Interviewer: The target is prefoldin subunit alpha from Thermoproteaceae, with this sequence: MSRQDVQRLLEEYQLIGELLSSLQAQHATVAELLEELTTALDGVRLLKGEGGERLVHIGAGLFVKGVFEAKEVLAPLGAGYHAFLDLNNAERILQERIEEYSKLKTSLEENIEKLAERAAQIRQALERLGIR

The starting minibinder is: GWAEVTSFAIDLFREFADELSEDEKRQFRRILRLIFSNNLEGFEEAAREAAALARAVSDPDARRGLRRLETSLRELAEARRRAEESARGAGRA

Structure prediction before any mutation:
Amino acid sequence: MSRQDVQRLLEEYQLIGELLSSLQAQHATVAELLEELTTALDGVRLLKGEGGERLVHIGAGLFVKGVFEAKEVLAPLGAGYHAFLDLNNAERILQERIEEYSKLKTSLEENIEKLAERAAQIRQALERLGIR
Amino acid sequence: GWAEVTSFAIDLFREFADELSEDEKRQFRRILRLIFSNNLEGFEEAAREAAALARAVSDPDARRGLRRLETSLRELAEARRRAEESARGAGRA
Repeated sequence: MSRQDVQRLLEEYQLIGELLSSLQAQHATVAELLEELTTALDGVRLLKGEGGERLVHIGAGLFVKGVFEAKEVLAPLGAGYHAFLDLNNAERILQERIEEYSKLKTSLEENIEKLAERAAQIRQALERLGIR
Repeated sequence: GWAEVTSFAIDLFREFADELSEDEKRQFRRILRLIFSNNLEGFEEAAREAAALARAVSDPDARRGLRRLETSLRELAEARRRAEESARGAGRA
């Protein structure tokens, strides 16, 4: 293996490291978002099933009995924008986003595995040549 | 989607790296970094650079792969643009 070949392996190893770092950061962000979306979906489903009477404390031990009728949620849409969505639309959109991000997470994991495998192959080749 | 495009781009680079000049490899690495930035501007620039690289490479299989990558990147950019427009439109309501 020539000095040029070793240099090419080192350059590829550096590139793979950069790409892995990017994918791992994105994977962490997607995982956190999925947890948030799942919690929000659970909340929306709870509101749909429990639209009923509630007691609201107004002070000095006094409560007002009212009917909580959650018809809309204020949802973040990205880029700092928000909109009111009815509960059925909110549930549908949350389900769609969870599915989309779950697929993204799986694909990130597959790409991370591919790059990690290639990095290990390069590392092994370099170690056989006495380079660490 | 984006993850599928990144997977295709990595596989394409690994398949054809030995057929590329050093300048062409540098351009391909730049394309990869733009794709992995995961933003609209990056996808648009990566598509332009993939098209330019496709015209430069001598290997016809590499050229075909780069033209497919360009197409995938333009589709990804369009999908991202539509998503961003939809979010802005909904926010104005």

Designer: The structures and outcomes here are computed rather than measured, so real binding may differ.

Interviewer: Take R33N, in the binder's second helix. The starting design has no reliable pose, so R33 has no assigned partners. What is the verdict on this swap?

Designer: Detrimental, by prediction. The mutant has no reliable pose either. Asparagine removes a positive charge and much of the side chain's reach, but there are no contacts to explain the result. The start remains the working design.

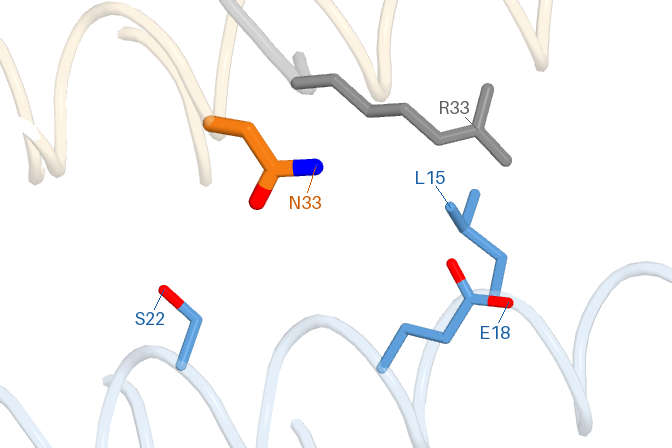
Binder swap R33N, with the old side chain in gray, the new one in orange, and target residues L15, E18 and S22 in blue. Here and below, any dashes link polar atoms that lie close in one sampled model; the text follows the consensus of the predictions, so the two can differ.

Interviewer: F13L changes a residue in the binder's first helix whose contacts are also uncertain. Would ordering it give me a better binder than I have now?

Designer: No, a worse one is predicted, so F13 stays. Leucine is still hydrophobic but lacks the broad aromatic ring. That ring may matter, though the mutant cannot be placed well enough to say how.

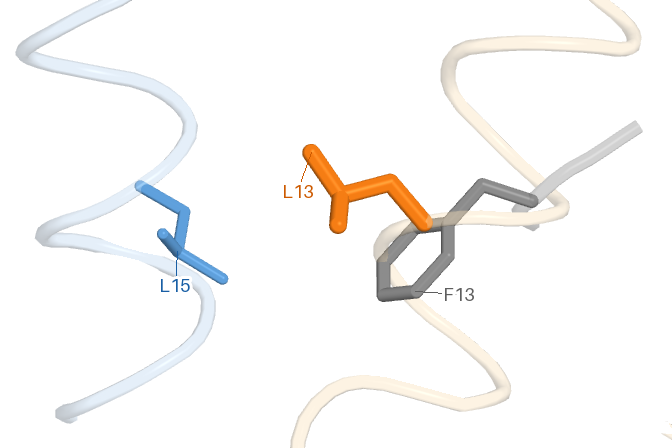
Binder swap F13L, shown with target L15.

Interviewer: T6F puts a large ring on the binder's first helix, replacing a small polar residue with no established partner. Could it cost the binder some of its grip?

Designer: Yes, the predicted grip loosens, and T6 is kept. No trustworthy pose emerges, so the cause is unclear.

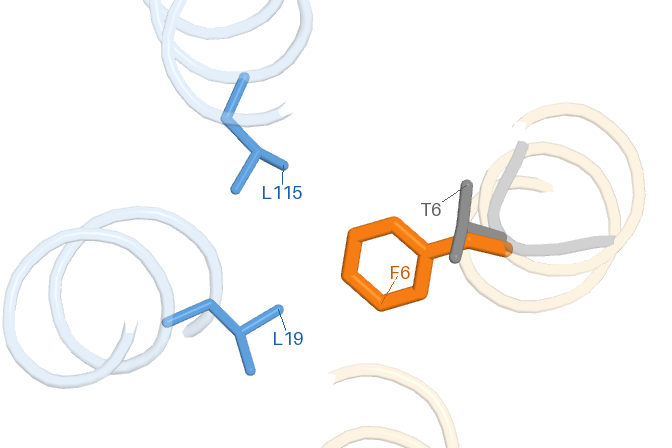
Binder swap T6F with target L19 and L115, the old binder laid onto the new pose.

Interviewer: R29K keeps a positive charge in the binder's second helix, where the arginine's contacts are unresolved. If it were made, would binding suffer?

Designer: No, it is expected to hold steady. The lysine rests against target L15. Both side chains are long and positively charged, which may make them interchangeable here. The swap is not carried forward.

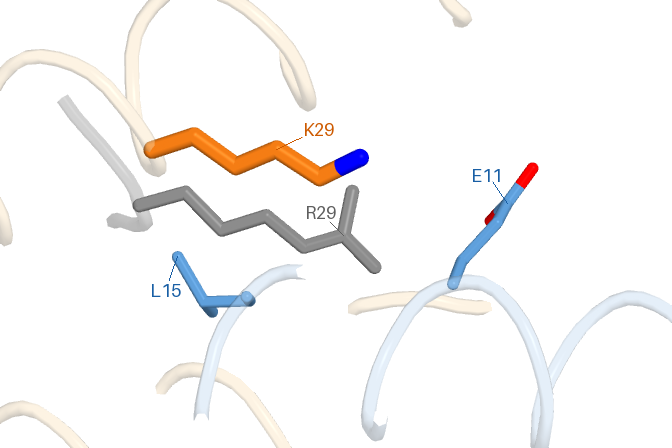
Binder swap R29K, shown with target E11 and L15.

Interviewer: E22D shortens an acidic side chain in the same helix, again with no clear contacts beforehand. Briefly, what does it do to binding?

Designer: Essentially nothing, in the prediction. The aspartate forms a salt bridge with target R8, but that brings no net gain, perhaps because glutamate offers the same charge. The binder keeps E22.

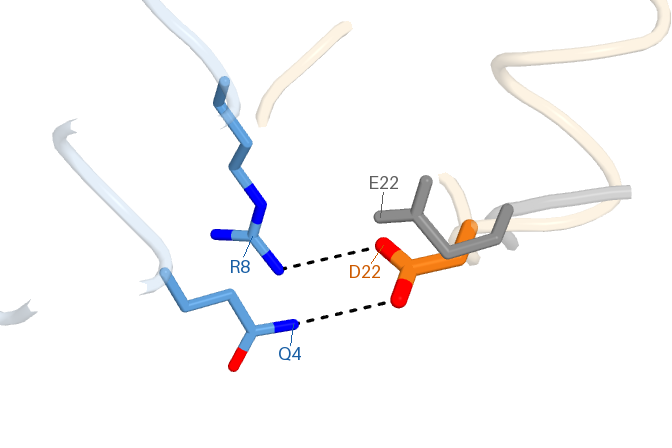
Binder swap E22D, shown with target Q4 and R8.

Interviewer: A17V adds a little bulk to the binder's first helix, at an alanine with no known target partner. Your verdict?

Designer: Beneficial for predicted binding, and this mutant becomes the working design. Its pose is now clear enough to read contacts from, yet the valine makes no consistent contact with the target. It might improve packing within the binder, but the interface does not explain the gain.

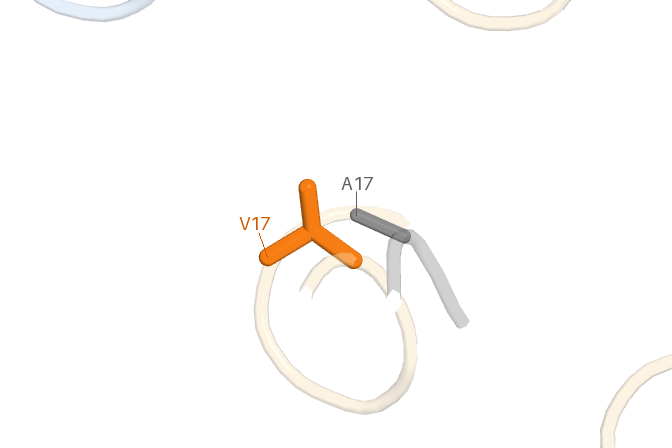
Binder swap A17V, with no target residue close enough to be drawn.

Interviewer: Now R33W together with R88I. Binder R33 lies against target L15 and forms a salt bridge with target E18, while R88, in the binder's fourth helix, only grazes target Y81. Would ordering this pair get me a better binder?

Designer: No, a far worse one by prediction, and neither swap is kept. The pose becomes uncertain. Tryptophan cannot replace the charge pairing with target E18, which is a plausible cause, but the two swaps come together and either could contribute.

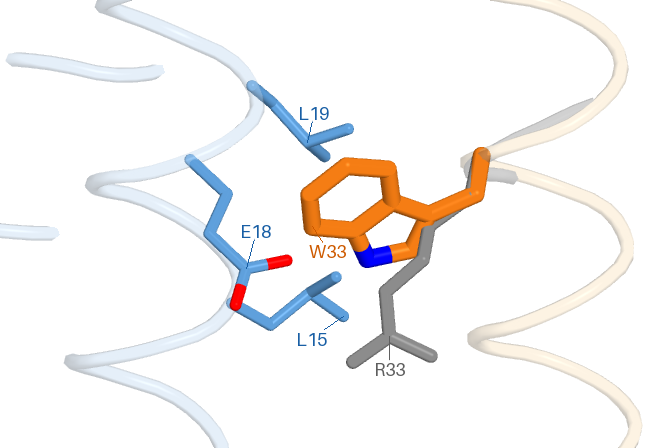
Binder swap R33W with target L15, E18 and L19, the mutant laid onto the earlier design's pose.

Interviewer: Consider T6K with K25E. Binder T6 hydrogen-bonds to target N111. Binder K25, in the second helix, sits against target R8 although both are positive. Could these swaps weaken the grip?

Designer: Yes, the modelled grip loosens greatly, and the binder has no dependable placement. Glutamate beside an arginine looks attractive on paper, while lysine at position 6 may disrupt the hydrogen bond. Their effects cannot be separated, and both are dropped.

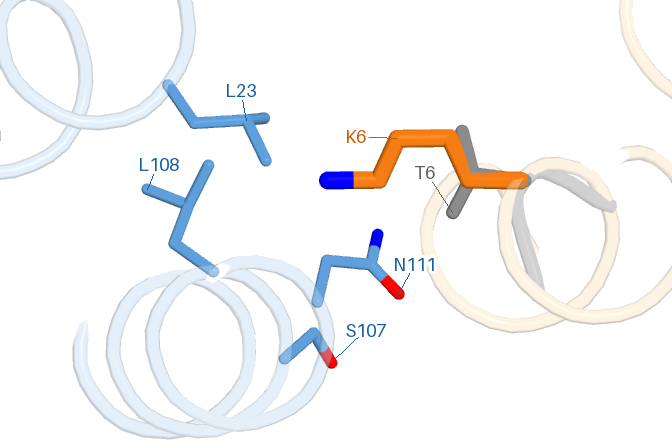
Binder swap T6K with target L23, S107, L108 and N111, the mutant laid onto the earlier design's pose.

Interviewer: N38, in a binder loop, hydrogen-bonds to target Q26. If N38S were made, would binding suffer?

Designer: Yes, it is predicted to suffer, so N38 stays. Serine can also form hydrogen bonds but may be too short to reach that glutamine. The mutant's pose is too doubtful to confirm this.

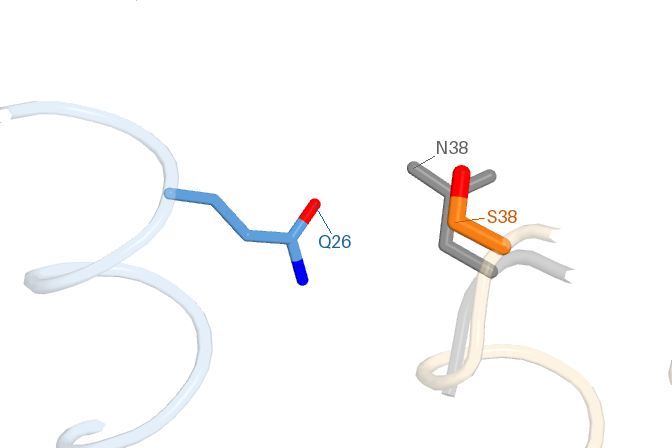
Binder swap N38S, shown with target Q26.

Interviewer: F13Y comes paired with K25R. Binder F13 just brushes target E12, and binder K25 still leans on the like-charged target R8. In brief, how does binding respond?

Designer: It improves greatly in the prediction, and both swaps enter the working design. The tyrosine packs against target L15. The arginine stays against target R8 but adds a salt bridge to target E11. Elsewhere, binder R14 pairs with target E12, binder D11 loses its bridge to target K114, and binder D18 comes near the similarly negative target D5. Better pairing with the target's glutamates may outweigh those costs, though this mutant alone cannot assign credit to either swap.

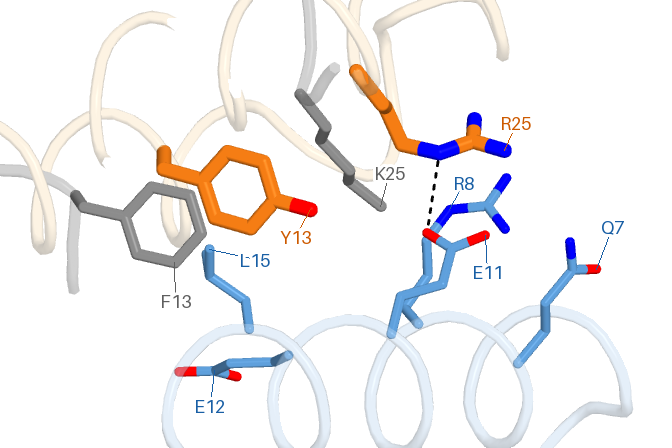
Binder swaps K25R and F13Y, shown with target Q7, R8, E11, E12 and L15.

Interviewer: R33E reverses the charge of the binder residue that bridges to target E18. What is the verdict?

Designer: Strongly detrimental, as modelled, so R33 is retained. The new glutamate sits near target E18, negative beside negative, and the pose shifts. Binder W2 moves from target L23 to Q26, binder I10 meets target N111, and binder D11 regains target K114. Meanwhile, binder T6 and R14 lose their bonds to target N111 and E12, respectively. Turning attraction into repulsion probably drives the loss, and a need for positive charge here also fits the asparagine and tryptophan mutants.

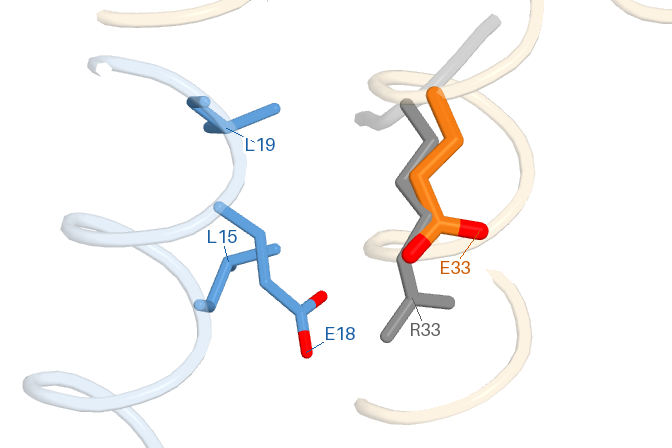
Binder swap R33E, shown with target L15, E18 and L19.

Interviewer: D18, in the binder's first helix, forms a salt bridge with target R8 but lies near the acidic target D5. Would D18E be a better binder to order?

Designer: No, an equivalent one is expected, and D18 stays. The glutamate remains near target D5 and loses the bridge. Target L15 gains packing from binder R33 and loses it from binder Y13. With the charge unchanged, these rearrangements may roughly balance.

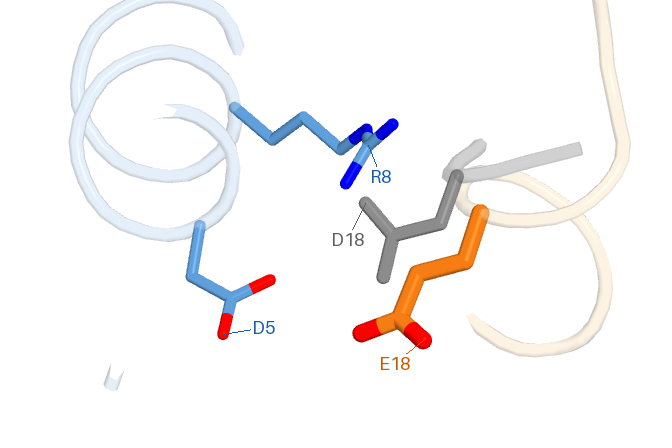
Binder swap D18E, shown with target D5 and R8.

Interviewer: L32, in the binder's second helix, makes only glancing contact with target L15 and L19. Could L32Y cost some grip?

Designer: Yes, the computed grip loosens, so L32 is kept. Tyrosine does pack against both leucines, and binder S7, I10 and D11 pick up contacts with target K114. However, binder Y13 comes off target L15, and binder R14 loses its bridge to target E12. The larger ring may win its own contacts at the expense of more useful ones.

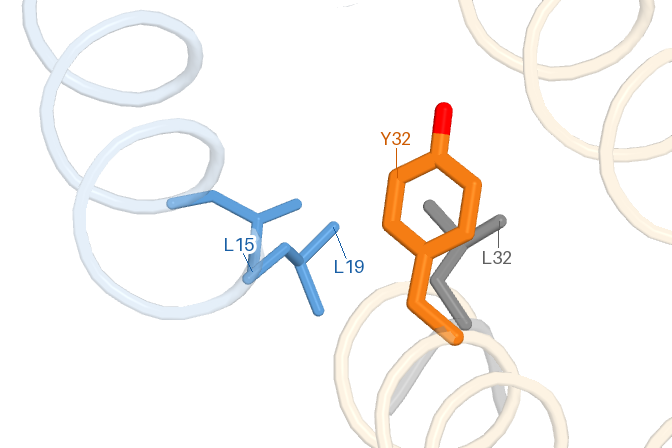
Binder swap L32Y, shown with target L15 and L19.

Interviewer: R14, in the binder's first helix, lies against target E12 and R118, bridging to the former and sharing the latter's charge. If R14L were made, would binding suffer?

Designer: No, predicted binding actually improves, and R14L joins the working design. The leucine nestles against target K114 and R118, and the pose shifts. Binder S7 and I10 engage target N111 in place of binder T6, binder W2 trades target L108 for Q26, and binder Y13 leaves target L15. Lysine and arginine have long hydrocarbon stems, so leucine probably packs along them while removing the repulsion. That appears to be worth more than the lost salt bridge.

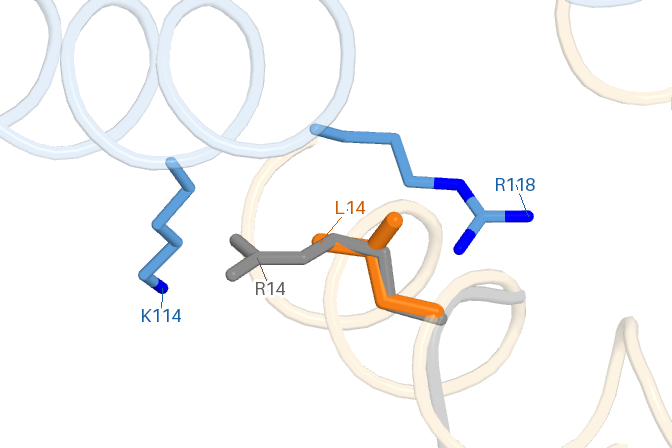
Binder swap R14L with target K114 and R118, the old binder laid onto the new pose.

Interviewer: F36, in the binder's second helix, covers target L19, S22 and L23. Briefly, F36L and binding?

Designer: The swap impairs it severely in the prediction, and F36 remains. Leucine reaches only target L19. The ring's breadth seems necessary to span this largely hydrophobic patch across a turn of the target helix.

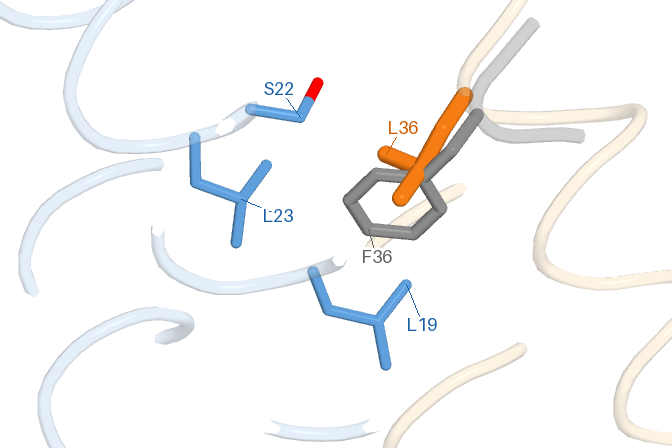
Binder swap F36L, shown with target L19, S22 and L23.

Interviewer: Binder R29 now forms a salt bridge with target E11 and rests on target L15. R29G removes its side chain altogether. Verdict?

Designer: Beneficial, by prediction, and the working design takes it on. Glycine scarcely contacts target L15, but binder Y13 returns to that leucine, binder R26 takes over the bridge to target E11, and binder S7 gains a hydrogen bond to target S107. Glycine usually destabilizes a helix, so the gain may come from giving neighbors room to settle, which the similarly long lysine would not do.

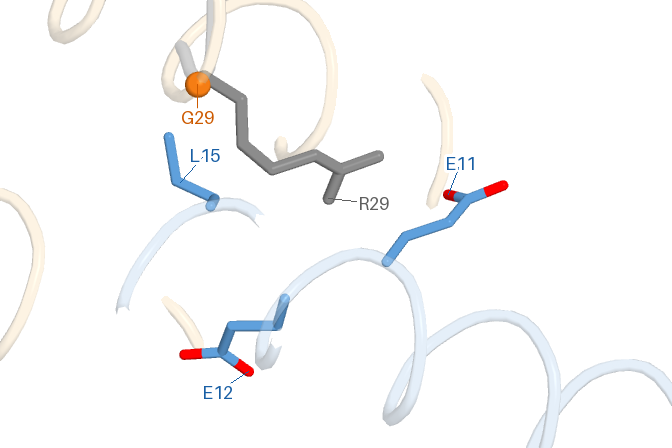
Binder swap R29G, shown with target E11, E12 and L15.

Interviewer: Binder Y13 hydrogen-bonds to target E12 and packs against both it and target L15. Y13F removes the hydroxyl. Would ordering that give me a better binder?

Designer: No, the prediction is an equivalent binder, so Y13 stays. Phenylalanine lies against target L15 and L19 in a shifted pose. Binder W2 gains target L104 and L108, binder S7 switches from target S107 and N111 to K114, and binder R26 loses its bridge to target E11. The hydroxyl looks dispensable. That hints that K25R supplies much of the earlier paired gain, although the surrounding design now differs.

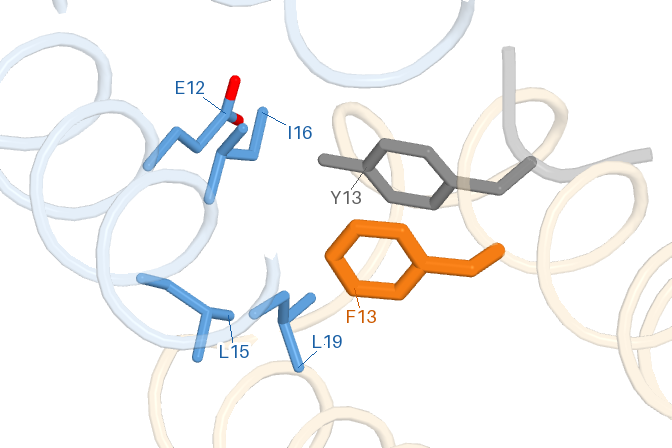
Binder swap Y13F, shown with target E12, L15, I16 and L19.

Interviewer: Y13N replaces that same tyrosine, with its contacts to target E12 and L15, by a small polar residue. Could it cost the binder some grip?

Designer: Yes, the expected grip loosens sharply, and the swap is set aside. No credible pose remains. Since phenylalanine is tolerated while leucine and asparagine both fare worse, the aromatic ring is probably what this position needs.

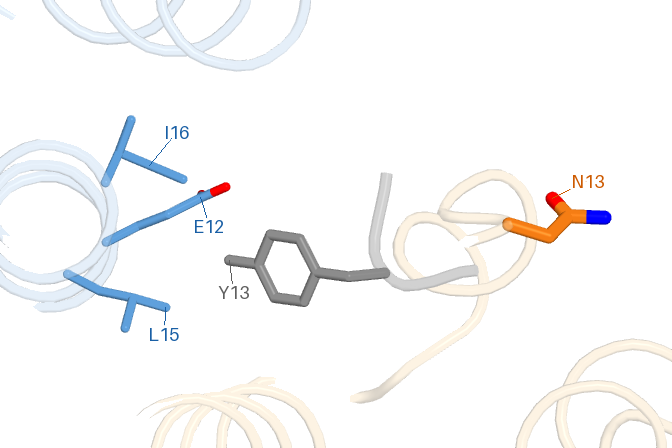
Binder swap Y13N with target E12, L15 and I16, the mutant laid onto the earlier design's pose.

Interviewer: Which design ranks best overall?

Designer: The one carrying F13Y, R14L, A17V, K25R and R29G. It is predicted to bind far better than the start, with a confidently modelled interface. Its sequence is: GWAEVTSFAIDLYLEFVDELSEDERRQFGRILRLIFSNNLEGFEEAAREAAALARAVSDPDARRGLRRLETSLRELAEARRRAEESARGAGRA

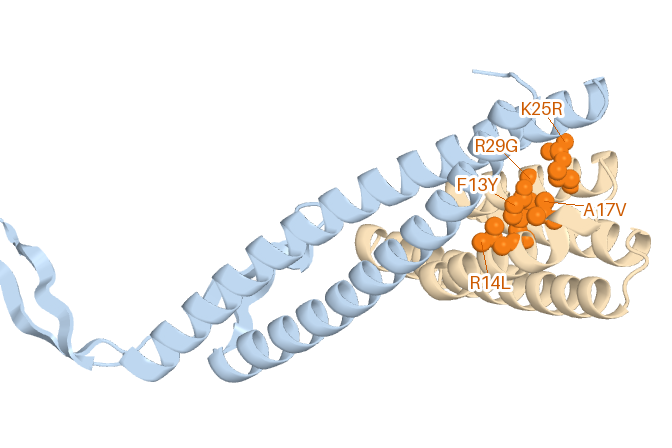
The whole final complex, with the target in pale blue, the binder in pale orange, and side chains that differ from the start as orange spheres.

Interviewer: So what does this target want from a binder?

Designer: The predictions favor two binder helices covering the hydrophobic strip of target L15, L19 and L23. That calls for an aromatic ring at binder position 13, phenylalanine at 36, and leucine rather than tyrosine at 32. Beside the strip, they favor positive side chains facing the target's glutamates, with binder R33 on target E18 and binder R25 and R26 on target E11.

Along the other target helix, binder L14 suits the stems of target K114 and R118, while binder D11 and D18 pair with their respective charges. Binder I10 lies on target N111 and L115, binder S7 hydrogen-bonds to target S107 and N111, and binder W2 rests on target Q26 beyond the strip, though no swap tests those three positions. Valine at binder 17 and glycine at 29 seem to help indirectly.

The predictions disfavor losing the ring at binder 13 or 36, removing or reversing the charge at 33, putting a bulky residue at 6, and shortening N38. They also caution against judging a swap by its own contacts, because a side chain can gain packing while the design worsens, or give up a salt bridge while it improves.